Researcher: What is the target?

Modeller: An HPr family phosphocarrier protein from Caldalkalibacillus, or possibly one domain of it. The site is mostly helical, and the binder is a nanobody.

Researcher: Here is the target sequence: MEVVTEIYPVKKLNYQQLIQLSSIANRFASYIVIKKETFEVNAKSILALSVLPTIEGKYEIIAFGKDAKEAVDTLEYFLSNTTNQSAM

And the starting nanobody: QVQLAETGGGLVQPGGARTLSCAASESINSFVVMGWYRQAPGKPRELVAEIWPGDVANYGDSLKGRFTISRDNAANTVNLQMNNLAPEDTALYYCNAVRFLGGKKENYWGQGTQVTVSS

A model of the two together, with the target as the first chain:
Amino acid sequence: MEVVTEIYPVKKLNYQQLIQLSSIANRFASYIVIKKETFEVNAKSILALSVLPTIEGKYEIIAFGKDAKEAVDTLEYFLSNTTNQSAM
Amino acid sequence: QVQLAETGGGLVQPGGARTLSCAASESINSFVVMGWYRQAPGKPRELVAEIWPGDVANYGDSLKGRFTISRDNAANTVNLQMNNLAPEDTALYYCNAVRFLGGKKENYWGQGTQVTVSS
Repeated sequence: MEVVTEIYPVKKLNYQQLIQLSSIANRFASYIVIKKETFEVNAKSILALSVLPTIEGKYEIIAFGKDAKEAVDTLEYFLSNTTNQSAM
Repeated sequence: QVQLAETGGGLVQPGGARTLSCAASESINSFVVMGWYRQAPGKPRELVAEIWPGDVANYGDSLKGRFTISRDNAANTVNLQMNNLAPEDTALYYCNAVRFLGGKKENYWGQGTQVTVSS
């Protein structure tokens, strides 16, 4: 099953956030890709994530597998909480 | 449907320690994130700690490494160990749990437990 969502981070992703992202992604069986402009990278690899542009704008999260919906929902929620300042 | 019950609050002396526990009426592993928030009188509610899949923990900036969040699968609780408590830690502490079920985000809060640090 393929699931796609779009996010618009209000802040740049820092190195710690990329480590956390890869750690969370690795808990899911689905294959997970983060796409930014022409870059498509494996969300489970910190090395791959490090090549993403650090500019603001649209990111896409794409997952394929049995748990793809949960993976996308979880990663979207994580990124929304870590890039928003006081949205609680 | 889901009920969260906080325990462990009460009066504590400065420098003391306390463990808060959040029991859930369903498996704690059914949630994508669980956490602790606090609100002191006249102040906004703030994140204390949260725990994500793979035991990825985040903490509020004001806590200075004194607090630790963890899962206890045997007790089905998410616990907050608070050390070196000070009067500024006096607040109502709330448990929060979030999950996605059937394509819907479900967001649950407990009623809160009061922690009071005597000055």

Modeller: Numbering is sequential along each chain, with no antibody scheme. Nanobody loops CDR1, CDR2 and CDR3 meet a surface that includes the target's Q20, I24, R27, D73, T74, Y77 and F78. All structures and binding effects here are model predictions, so experiments might disagree.

Researcher: The first mutant combines V32I, V56F and V98A. Binder V32 in CDR1 touches target T74, V56 in CDR2 touches Q20 and I24, and V98 in CDR3 touches Y77. Does it gain or lose affinity against the starting baseline?

Modeller: It is predicted to lose affinity. No reliable pose emerges, and the three mutations can't be judged separately.

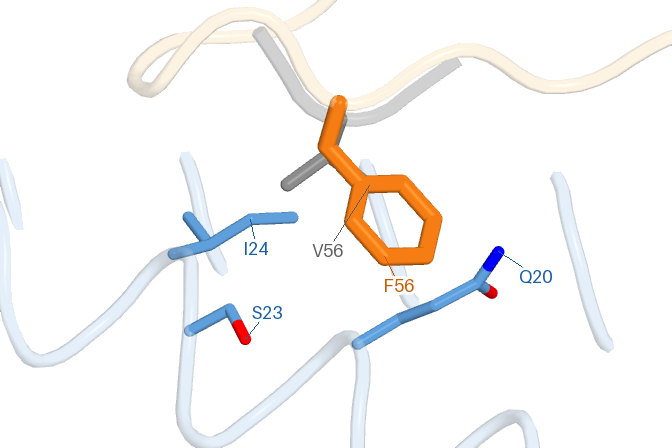
V56F laid onto the earlier pose near target Q20, S23 and I24, with the old side chain gray, the new one orange and target residues blue. Here and below, any dashes link polar atoms that lie close in one sampled model; the text follows the consensus of the predictions, so the two can differ.

Researcher: Binder F100 in CDR3 rests against target D73 and Y77. Does F100W strengthen the hold?

Modeller: No, predicted binding weakens. The placement becomes uncertain, perhaps because the larger indole fits less well than a phenyl ring.

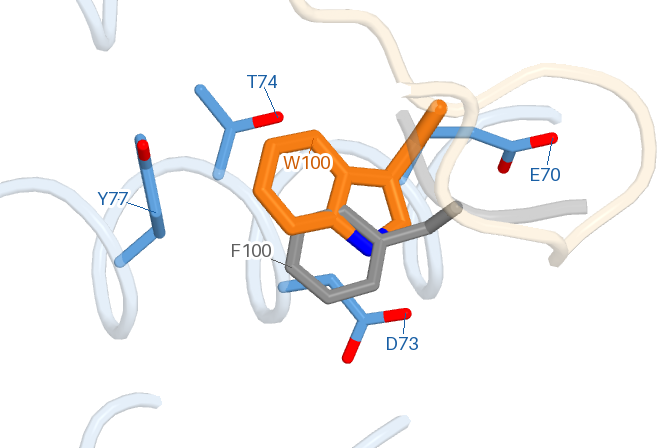
F100W with target E70, D73, T74 and Y77.

Researcher: Binder W52 in CDR2 lies against target I24, T74, Y77 and F78. Would binding be better or worse after W52F?

Modeller: Neither, it should be similar, so W52 stays. F52 keeps all those partners except T74. Binder E50 gains a hydrogen bond to target N81, while binder N58 loses its bond to Q20. A smaller ring apparently covers this hydrophobic patch adequately.

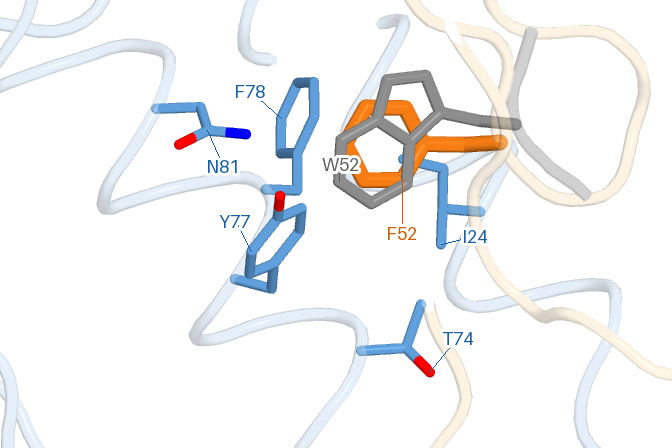
W52F with target I24, T74, Y77, F78 and N81.

Researcher: Binder N58 in CDR2 hydrogen-bonds to target Q20. What does N58L do to affinity?

Modeller: Predicted affinity rises, and this becomes the baseline. L58 packs against target F78, while binder P53 gains I24 and V32 loses T74. Covering an aromatic side chain may be worth more than a hydrogen bond that water can replace.

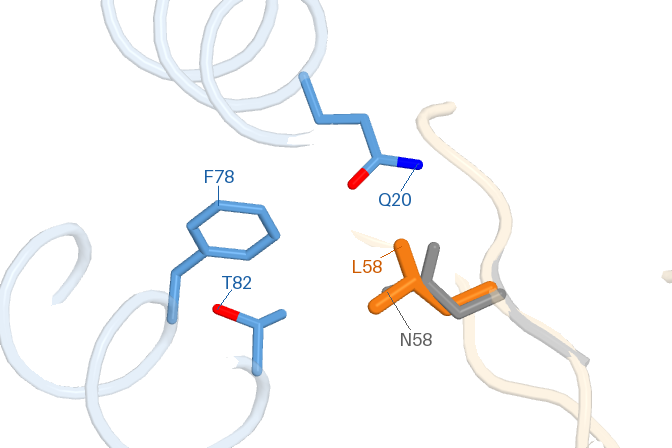
N58L with target Q20, F78 and T82.

Researcher: Binder K105 in CDR3 leans on target Y77. Does K105L tighten binding?

Modeller: No, it is expected to loosen, and the pose is unresolved. Lysine may suit this spot because its long chain can lie along the ring while its charge stays in water.

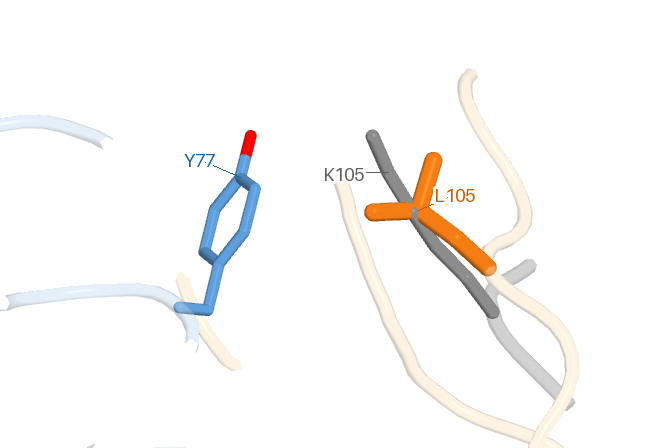
K105L with target Y77.

Researcher: Take P53A, F100W and G103E together. Binder P53 in CDR2 contacts target I24 and R27, F100 contacts D73 and Y77, and G103 in CDR3 grazes K69 and D73. Better or worse?

Modeller: Worse, by prediction, with no dependable pose. F100W is unfavorable alone and could account for that, leaving the other two mutations unclear.

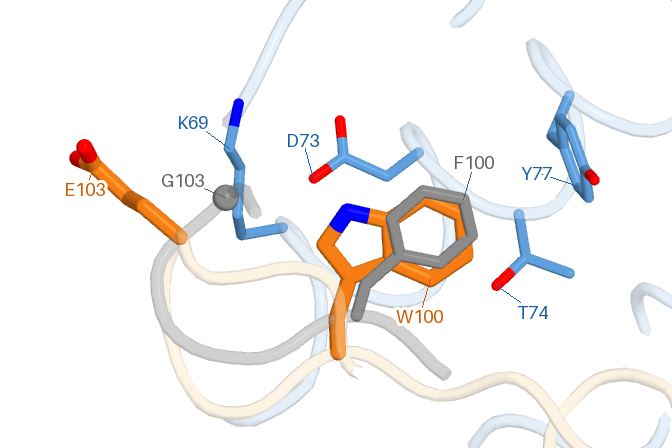
F100W and G103E with target K69, D73, T74 and Y77.

Researcher: F100K puts a charge where the binder's ring meets target D73 and Y77. Is affinity gained or lost?

Modeller: Lost, in the model. K100 keeps D73 and forms a salt bridge with target E76, but leaves Y77. Elsewhere, binder V32 and P53 gain T74, L58 gains Q20, and P53 loses I24. An exposed ion pair probably can't repay the lost aromatic packing.

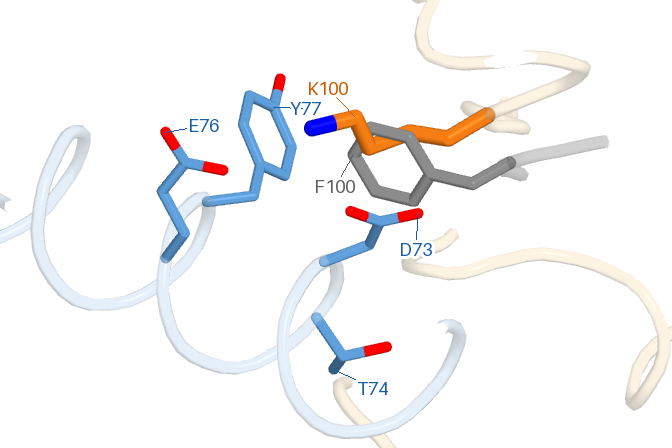
F100K with target D73, T74, E76 and Y77.

Researcher: Binder V56 sits against target Q20 and I24. Does V56R strengthen the hold?

Modeller: No, predicted binding is far weaker. No convincing pose appears. A long, charged side chain plausibly fits poorly where compact valine covers I24.

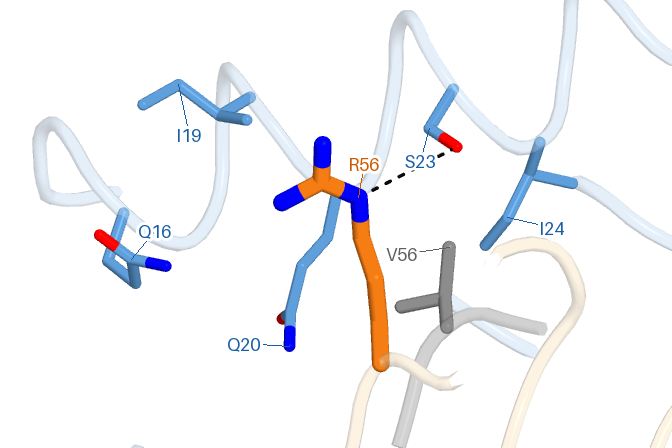
V56R with target Q16, I19, Q20, S23 and I24.

Researcher: Binder V98 touches target Y77, and G103 skims K69 and D73. Would V98M with G103E bind better or worse?

Modeller: Worse, the model suggests. M98 still meets Y77 and E103 forms a salt bridge with K69, but binder P53 loses I24. Either mutation could be responsible, and the new ion pair evidently doesn't compensate.

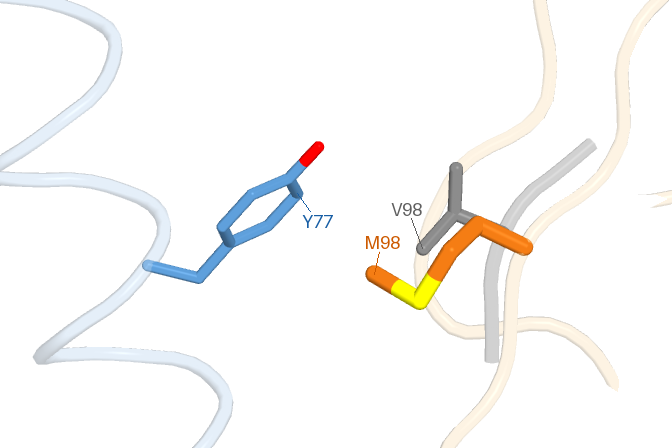
V98M with target Y77.

Researcher: Consider G54S, A57Y and F100K. In the binder's CDR2, G54 brushes target R27 and A57 brushes Q20, while F100 rests on D73 and Y77. How does affinity change?

Modeller: Computed affinity falls sharply, and the pose is uncertain. The loss exceeds that of F100K alone, suggesting that one or both CDR2 mutations add to it.

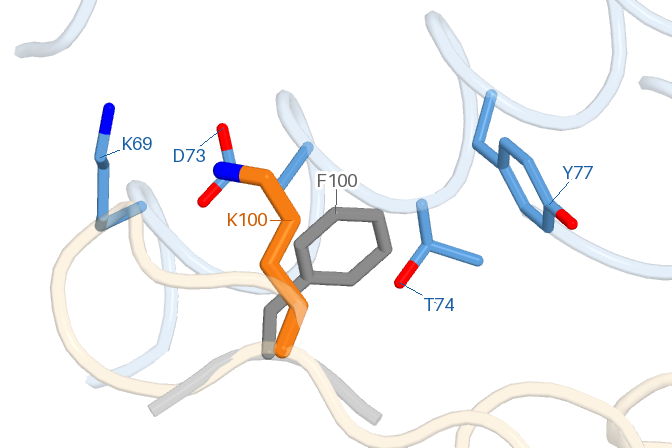
F100K laid onto the earlier pose, with target K69, D73, T74 and Y77.

Researcher: Binder A57 only brushes target Q20, and N107 in CDR3 makes no lasting contact. Do A57T and N107S strengthen binding?

Modeller: Yes, predicted binding strengthens, and both join N58L in the baseline. T57 still just brushes Q20 and S107 has no stable partner, so the contacts don't explain the gain or single out either mutation.

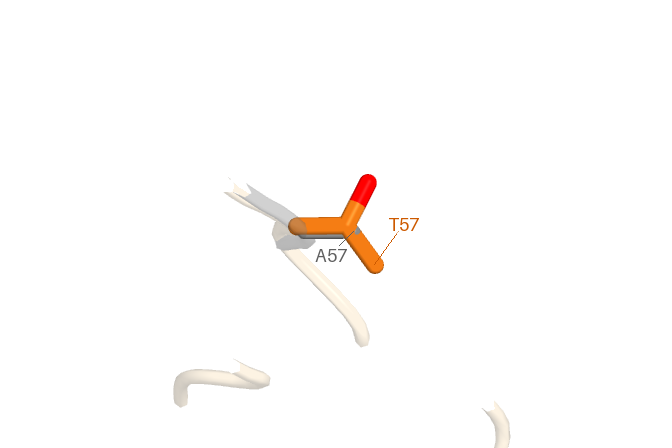
A57T, with no target residue close enough to draw.

Researcher: Binder I28 in CDR1 has no regular contact with the target. Better or worse after I28V?

Modeller: Neither, binding is expected to be similar, and the baseline stands. V28 also lies off the interface, where one methyl group probably matters little.

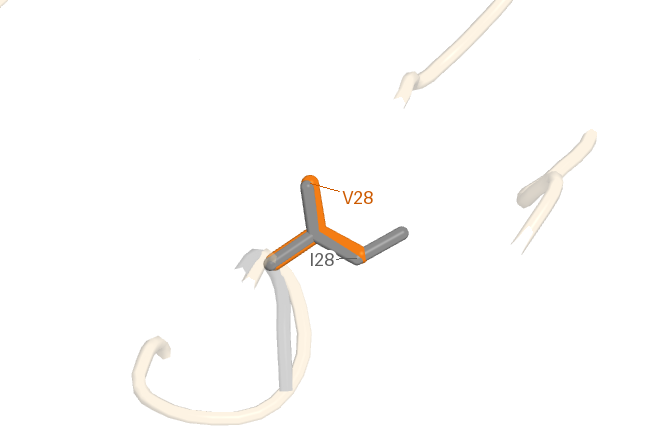
I28V, with no target residue close enough to draw.

Researcher: Binder W52 covers target I24, T74, Y77 and F78, and F100 covers D73 and Y77. Does W52Y with F100I gain or lose affinity?

Modeller: It suffers a large predicted loss, with no trustworthy pose. Tyrosine may bring a hydroxyl into a hydrophobic patch, and isoleucine lacks a flat ring to lay against Y77, but their effects can't be separated.

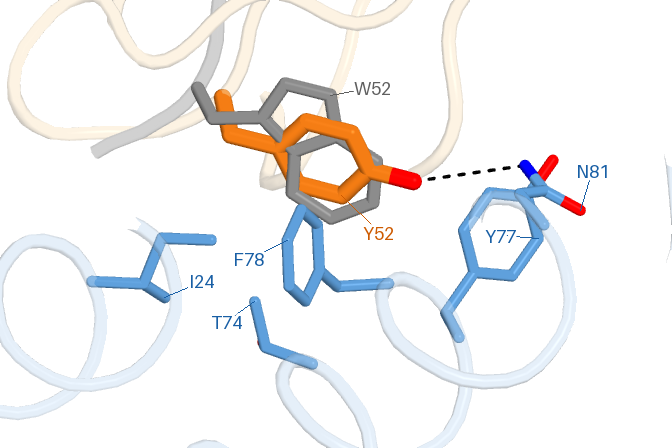
W52Y with target I24, T74, Y77, F78 and N81.

Researcher: Binder V32 is in marginal contact with target T74, L58 rests on F78, and V98 on Y77. Do V32T, L58R and V98K together improve the hold?

Modeller: No, modelled binding gets weaker, and the pose moves. T32 packs against T74, R58 touches F78 and T82 and hydrogen-bonds to the F78 backbone, and K98 touches and hydrogen-bonds to Y77. Binder F100 gains T74 and L101 gains E70, but K105 trades Y77 for D73 and P53 loses I24. The new bonds may not cover the cost of taking polar groups out of water.

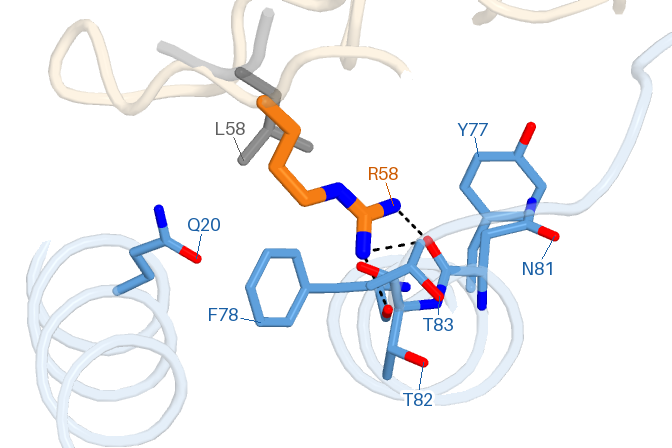
L58R with target Q20, Y77, F78, N81, T82 and T83.

Researcher: Binder L101 in CDR3 has no persistent target contact. Would L101R bind better or worse?

Modeller: Neither, the prediction is about level, so L101 stays. Binder V32 regains T74, but R101 finds no steady partner and presumably faces solvent.

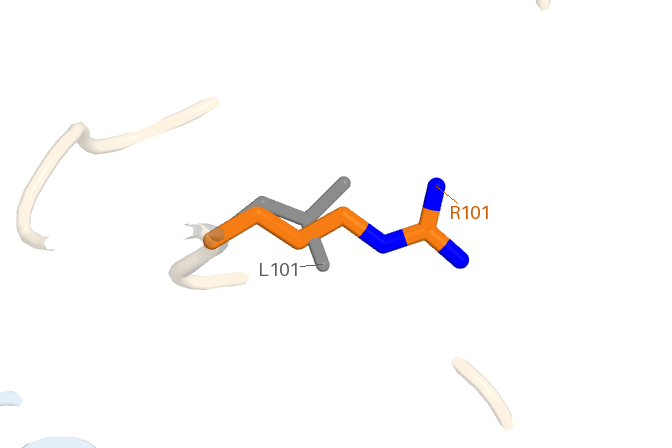
L101R, with no target residue close enough to draw.

Researcher: What about I28V, S30D and P53I? Binder I28 and S30 in CDR1 make no stable contact, and P53 touches target I24 and R27. Is affinity gained or lost?

Modeller: The predicted gain is large, and all three are kept. I53 retains I24 and R27 and reaches target F28, on a loop. Binder V32 and F100 gain T74, L58 loses F78, and V28 and D30 remain off the interface. Extra hydrophobic packing by I53 is a plausible cause, since I28V alone changes little, but a contribution from S30D can't be excluded.

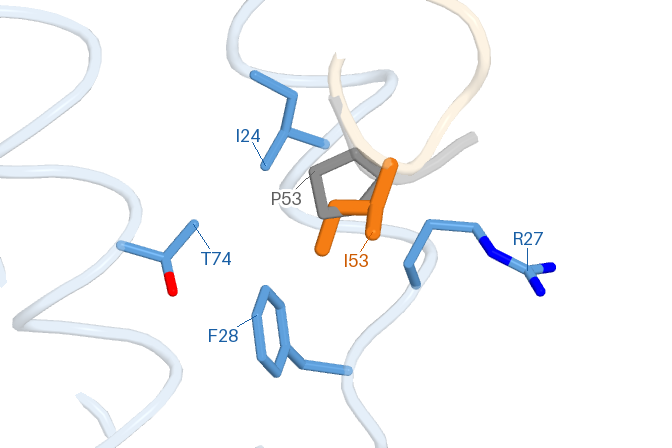
P53I with target I24, R27, F28 and T74.

Researcher: Which design is best overall?

Modeller: That one, carrying I28V, S30D, P53I, A57T, N58L and N107S. It is predicted to bind far better than the start, with a confidently modelled interface.

Its sequence is: QVQLAETGGGLVQPGGARTLSCAASESVNDFVVMGWYRQAPGKPRELVAEIWIGDVTLYGDSLKGRFTISRDNAANTVNLQMNNLAPEDTALYYCNAVRFLGGKKESYWGQGTQVTVSS

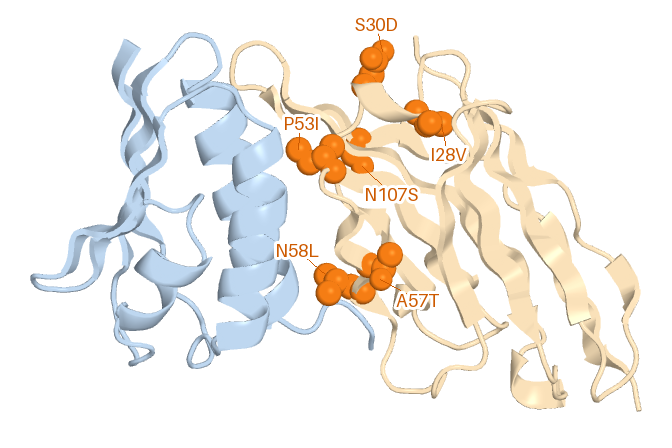
The final complex, with the target pale blue, the binder pale orange and side chains that differ from the start as orange spheres.

Researcher: What does this target want from a binder?

Modeller: The predictions favor hydrophobic cover for the target's I24, F28, T74, Y77 and F78. Binder position 52 takes tryptophan or phenylalanine at the center, and position 100 prefers phenylalanine against D73, T74 and Y77. Isoleucine at 53 reaches I24, R27 and F28. Compact valines serve at 32 against T74, at 56 against Q20 and I24, and at 33 and 98 against Y77. At the edge, binder E50 hydrogen-bonds to target N81. Leucine is favored over asparagine at 58, and lysine over leucine at 105, though neither keeps a firm contact in the final model.

The predictions discourage arginine at 56, tryptophan or lysine at 100, and giving up hydrophobic packing for salt bridges or hydrogen bonds.